A nanobody against an archaeal DUF424 family protein

A threonine near the start of a helix, with a leucine on one side and an aspartate on the other, marked the site on the target, a DUF424 family protein from Archaea. A nanobody binder was edited against this surface, each design being built on the best one so far, called the template. Everything said here about structures and binding comes from computational prediction rather than measurement.

Target sequence: MVIVGDDMVAKVRVNMFPCENKTEIEVVSNSDGDFIITVVSSCAKAKKFIEGLNPLSLTDLSNKSESKIFKKFIESDMSANCLVLSGVLTAGWVEAGMIARSMAKKGVPLSIEFIE

Starting nanobody: EVQLVESGGGVVQPGGSLRLSCAASGSTSGISLSAWYRQAPGKQRELVALILSTGIILSADSVKGRFTISRVNAKDTVYLQMNSLRPEDTALYYCYMEQDLRGRTSKYWGQGTLVTVSS

Modelled complex:
Amino acid sequence: MVIVGDDMVAKVRVNMFPCENKTEIEVVSNSDGDFIITVVSSCAKAKKFIEGLNPLSLTDLSNKSESKIFKKFIESDMSANCLVLSGVLTAGWVEAGMIARSMAKKGVPLSIEFIE
Amino acid sequence: EVQLVESGGGVVQPGGSLRLSCAASGSTSGISLSAWYRQAPGKQRELVALILSTGIILSADSVKGRFTISRVNAKDTVYLQMNSLRPEDTALYYCYMEQDLRGRTSKYWGQGTLVTVSS
């Protein structure tokens, strides 16, 4: 199968530790410039955080001070270090074109590693 | 309501330069970002560059180092300086702005200005 143009789905997986929850986040856009999140998660807090966020704007993805994503995260019961916030933003950035799809296709994780 | 008018498109040879302008008029307070999109024949519309109200700029990888977005706040004008133009830059270029007024985002599109890069 040959992937043509923008057929790649903007989808990421967030793997958390120590809670070991997994969250898969997909973002698609429409012709009106809206971004729509779909989530599958083992974490009830993550599902609650993402519930009601749709639709997102480019402002929500890029302008921290005016973003409803950041506002909801601050008000949520999500742990402050939970990577689900970054997962939503990263999938949104791929869909918006702020991360090239060719780079996302390489499958290199964004990660935080415990060392020593 | 905000109205966007683009100008500056035209025909240019490869390696040439153009500067696109987008003038915003109407009730322009609360603009949270401004952007340029482009759509080439047979392709989907794609983001070229954006500038946030904070001045932060993001550009598509395909145009980094060649295209620069800028803004003059006093004039509500956004520019796209396009250098080192290539045939693949041929497209209809759209100005786009978002206006964020307490929990409501309004979106505005210009009608586009055509850029043709050909020998």

Residues are numbered sequentially along each chain, not by an antibody scheme. Both chains began with a leucine at position 58, so the two need to be kept apart.

The first design made the swap Y96D in the binder's CDR3, where the tyrosine only grazed target L58. Predicted affinity decreased sharply, and the nanobody could no longer be placed reliably on the target. So slight a contact hardly explains this. The ring may have supported the binder's own structure, or a charge may have been unwelcome beside the leucine.

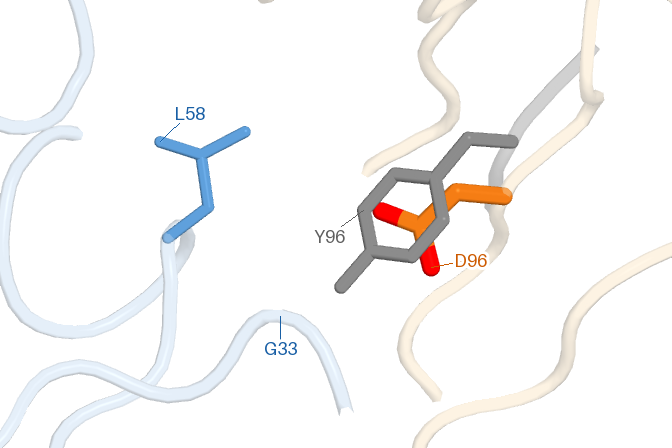
The Y96D swap near target G33 and L58, with the old side chain in gray, the new one in orange and target residues in blue. Only one of the repeated predictions is pictured each time, with dashes for its possible hydrogen bonds; the description keeps to bonds found in a majority of the models.

S53N and K107S came together. Binder S53, in CDR2, had hydrogen-bonded to target N63, while K107, in CDR3, had lain against target G33, bonded to its backbone and formed a salt bridge with target D34. The pair was predicted to impair binding severely. N53 kept the bond to N63, but S107 merely brushed target D32. Losing the lysine's reach and charge was the likelier cause, although neither swap was tested alone.

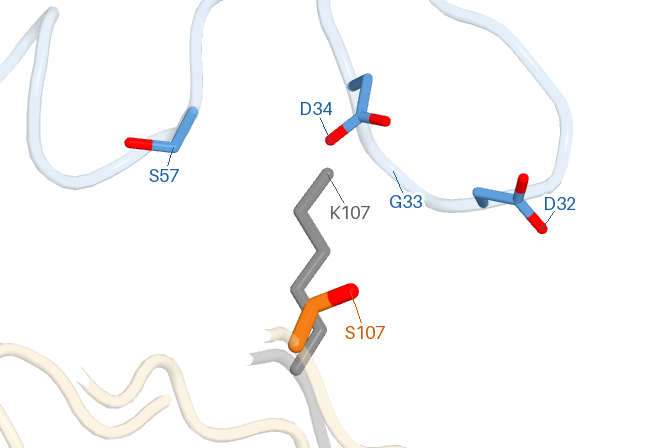
The K107S swap with target D32, G33, D34 and S57.

S32T changed a CDR1 serine that rested on target T59, hydrogen-bonded to it, and bonded through its own backbone to target N63. Predicted affinity increased, and this design became the template. T32 kept those contacts and also packed against target E66. Threonine is serine with an added methyl group, so it probably filled a little more space while preserving the hydroxyl's bond.

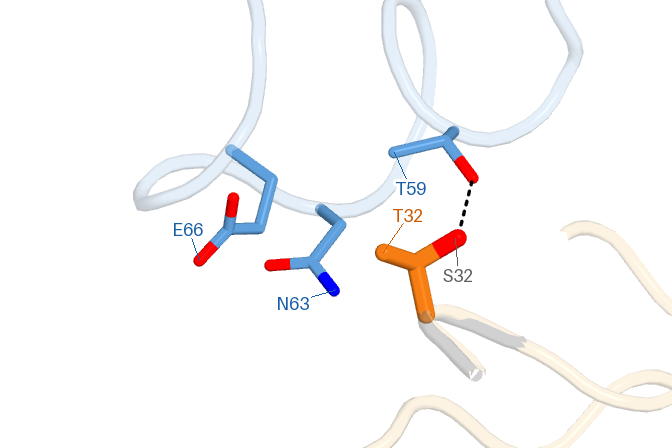
The S32T swap with target T59, N63 and E66.

In CDR2, L52Y replaced a leucine lying against target S62 and N63. A large decrease in predicted affinity followed. The tyrosine hydrogen-bonded to both residues, but the nanobody shifted, gaining framework contacts while binder T32 lost its hold on target T59 and N63. Making room for the ring seems to have cost more than the new bonds returned.

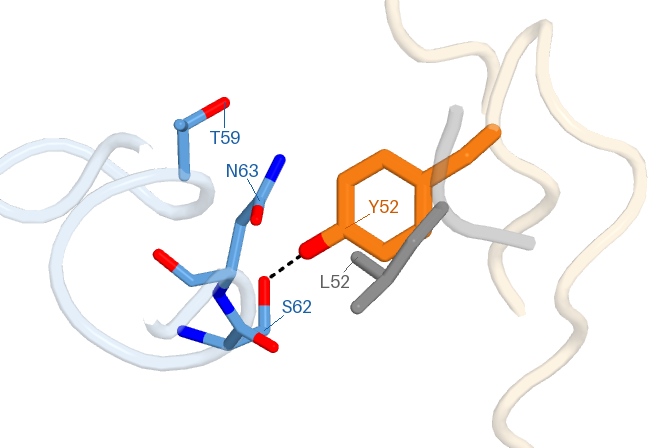
The L52Y swap with target T59, S62 and N63.

The next design combined S29F and T32S in CDR1. Binder S29 had no lasting contact with the target, whereas T32 touched target T59, N63 and E66. This was predicted to impair binding. F29 found no steady partner either, and S32 gave up the packing on E66. That fitted the earlier comparison of serine and threonine, though F29 may also have contributed.

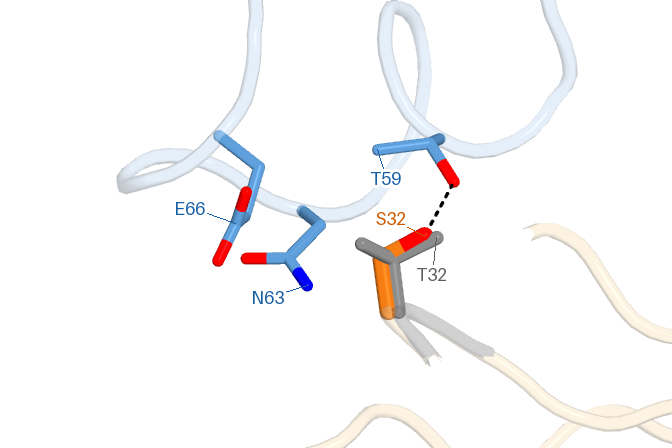
The T32S swap with target T59, N63 and E66.

T32Y put a tyrosine in place of the same threonine, with its bonds to target T59 and N63 and its packing on T59 and E66. Predicted affinity decreased steeply. The ring still lay against T59 and E66, but both hydrogen bonds vanished, as did the one from binder S53 to N63. The position apparently needed a hydroxyl held close to the backbone, and tyrosine carries its own much farther out.

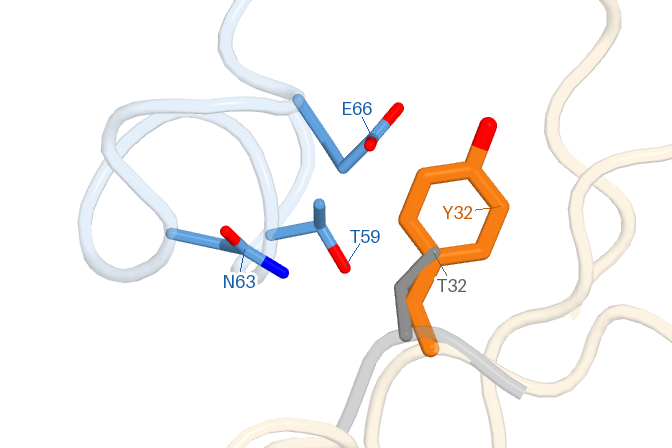
The T32Y swap with target T59, N63 and E66.

L58F altered the binder's own L58, a CDR2 residue in contact with target M98. The swap was predicted to improve binding and joined T32 in the template. F58 stayed on M98, and binder L50 now reached that methionine too. A snugger fit around this flexible, nonpolar side chain was plausible, but the contacts did not show that the ring itself was responsible.

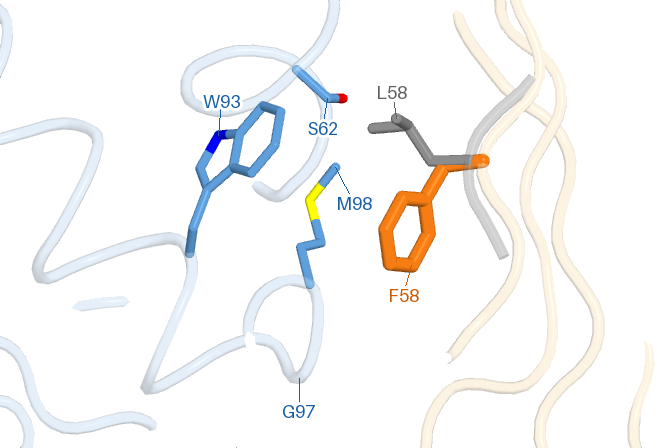
The binder's L58F swap with target S62, W93, G97 and M98.

L33F made the same exchange in CDR1, where the leucine sat against target L58 and T59. Here predicted affinity decreased greatly, and no dependable arrangement of the complex emerged. With no new contacts to inspect, one can only infer that the space was too tight for a rigid ring.

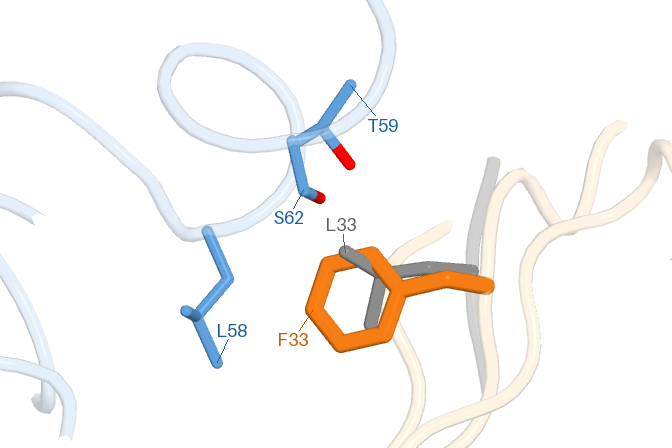
The L33F swap with target L58, T59 and S62.

E98L and T105D were made together in CDR3. Binder E98 had hydrogen-bonded to the side chains of target S57 and T59 and to the backbone of target L58 and T59, and had also leaned on that leucine. T105 had only skimmed S57. The design was predicted to impair binding heavily, and its position on the target became uncertain. Backbone NH groups at the start of a helix suit a carboxylate, and leucine cannot accept their bonds. That was a likely cause, but the added aspartate could not be excluded.

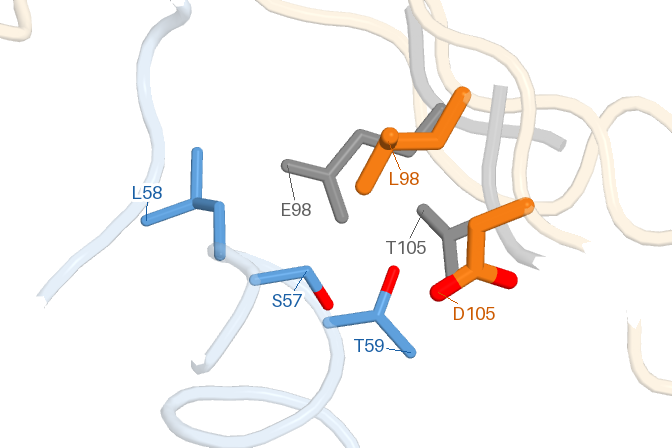
The E98L and T105D swaps with target S57, L58 and T59.

Another design paired L33Y with E98F, replacing the leucine that touched target L58 and T59 and the glutamate bonded to target S57 through T59. Predicted affinity decreased by a wide margin, again without a trustworthy model of the complex. Crowding by the rings and loss of the glutamate's bonds were both plausible, and their effects could not be separated.

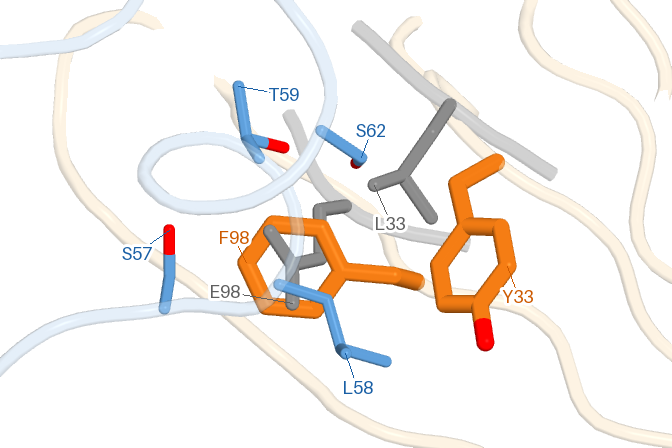
The L33Y and E98F swaps with target S57, L58, T59 and S62.

L33E, made alone, put a charged side chain where the leucine had met target L58 and T59. It was predicted to impair binding severely and left the nanobody's placement unresolved. Burying a carboxylate against a leucine means stripping away its water with little in return. Taken with the aromatic swaps, this suggested that position 33 needed both nonpolar character and moderate size.

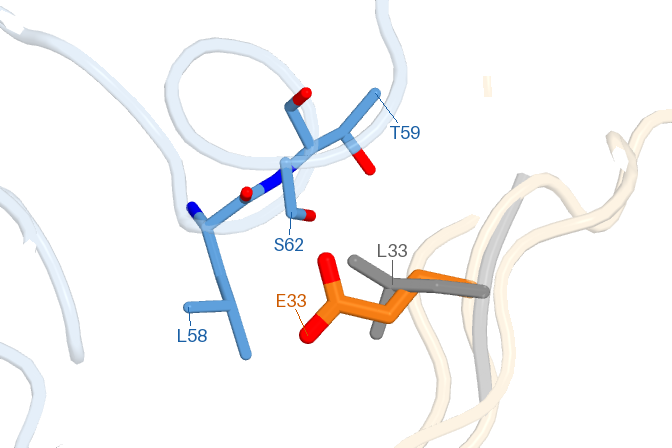
The L33E variant laid onto the earlier design's pose, with target L58, T59 and S62.

L52T and D100R followed as a pair. Binder L52 had rested on target S62 and N63, and D100, in CDR3, had sat near the like charge of target E66. Predicted affinity increased, and both swaps entered the template. T52 kept the leucine's contacts, and binder L50 gained one with S62. R100 formed a salt bridge with target D60, lay along target T59, and hydrogen-bonded to target S57 and the backbone of E66. Trading repulsion for attraction on an acidic patch was an appealing explanation, but the gain belonged to the pair, since neither swap was made alone.

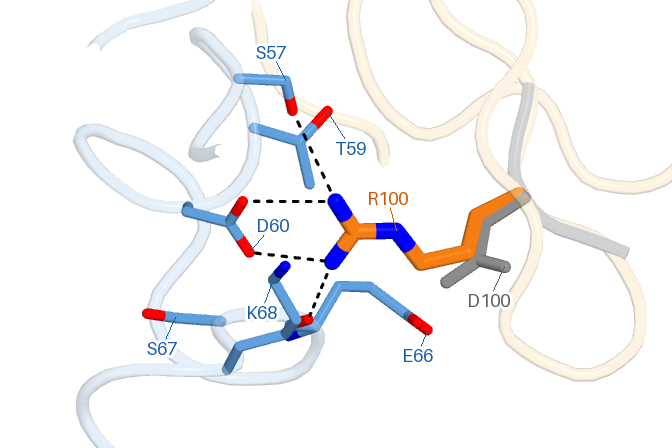
The D100R swap with target S57, T59, D60, E66, S67 and K68.

E98S shortened the binder glutamate that bonded to target S57, L58 and T59. The result was a large decrease in predicted affinity. Serine retained a hydrogen bond only to T59. Binder L33 and R100 also lost their packing on T59, and R100 lost its bond to S57. Serine was probably too short to reach the helix backbone, and the neighboring contacts seemed to depend on that attachment.

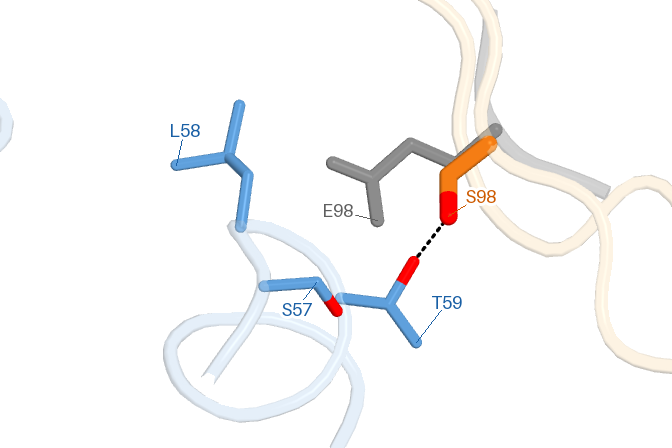
The E98S swap with target S57, L58 and T59.

E98Y exchanged that glutamate, and its bonds at the start of the target helix, for a tyrosine. This too was predicted to impair binding greatly. The ring lay against target S57 and T59 without hydrogen-bonding to them. Binder Y37 and L47 gained contact with target L58, and R100 gained a salt bridge with target E66, but T32 and R100 no longer packed on T59. Bulk, it appeared, could not substitute for a well-placed carboxylate.

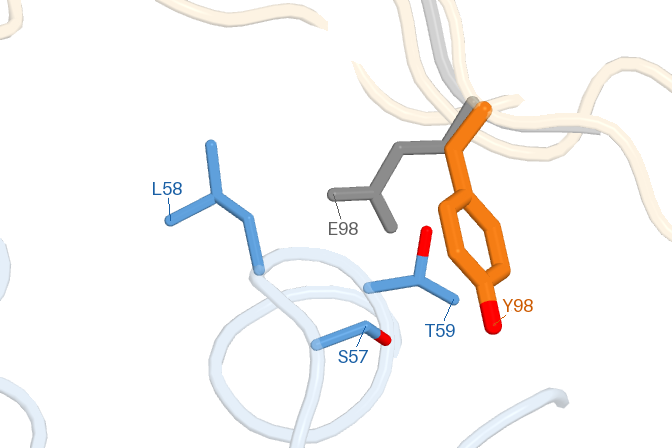
The E98Y swap with target S57, L58 and T59.

Back in CDR2, F58N replaced the phenylalanine resting on target M98. Predicted affinity was essentially unchanged, and the template kept F58. The asparagine still touched M98, while binder D61 gained packing and a hydrogen bond to the backbone of target A100, and binder L33 lost contact with target T59. These changes may have balanced out. A ring was evidently dispensable here, which left the earlier advantage over leucine without a clear explanation.

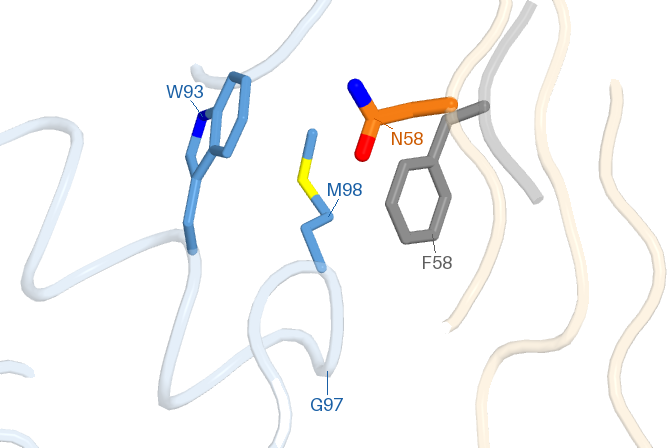
The F58N swap with target W93, G97 and M98.

F58Y added a hydroxyl to the same ring beside target M98. It was predicted to leave binding about the same, so F58 stayed. The tyrosine packed against target W93 and M98 and hydrogen-bonded to the M98 backbone. Its new bond may simply have replaced one to water, a common reason why extra contacts bring no net gain.

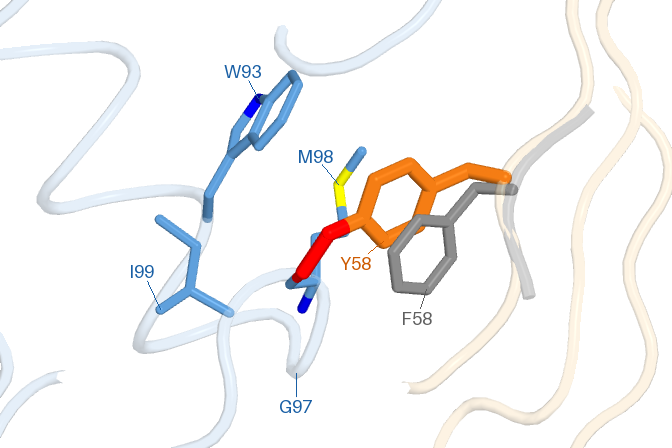
The F58Y swap with target W93, G97, M98 and I99.

The best design overall carried S32T, L52T, L58F and D100R. Its interface was modelled with confidence, and its predicted affinity was far higher than that of the starting nanobody.

Final sequence: EVQLVESGGGVVQPGGSLRLSCAASGSTSGITLSAWYRQAPGKQRELVALITSTGIIFSADSVKGRFTISRVNAKDTVYLQMNSLRPEDTALYYCYMEQRLRGRTSKYWGQGTLVTVSS

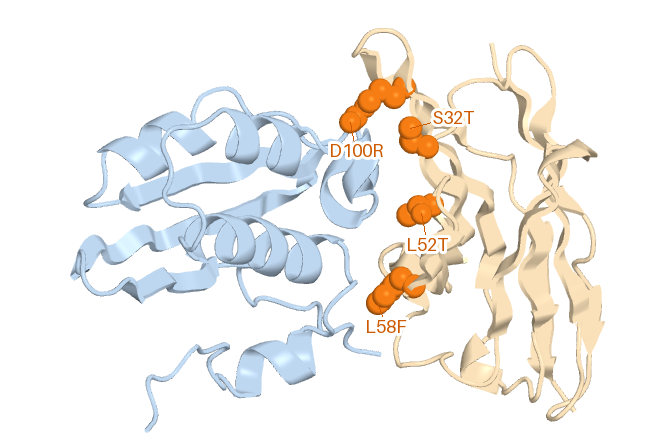
The whole final complex, with the target in pale blue, the binder in pale orange and the side chains that differ from the start as orange spheres.

The predictions favored a binder built around the start of the target helix bearing L58 and T59. On the binder, that meant glutamate at 98 to bond with the helix backbone and nearby hydroxyls, leucine at 33 to pack alongside, and threonine at 32 to link target T59, N63 and E66. They also favored positive charges facing the target's aspartates, with binder R100 at D60 and K107 at D34, and small polar residues at binder 52 and 53 beside target N63, although these preferences rested largely on paired swaps. Binder position 58 was more forgiving, with phenylalanine preferred to leucine, and asparagine or tyrosine doing about as well as phenylalanine. The changes to avoid, by these predictions, were aromatic rings at binder 32, 33 or 52, acids in place of L33 or Y96, and giving up the glutamate at 98.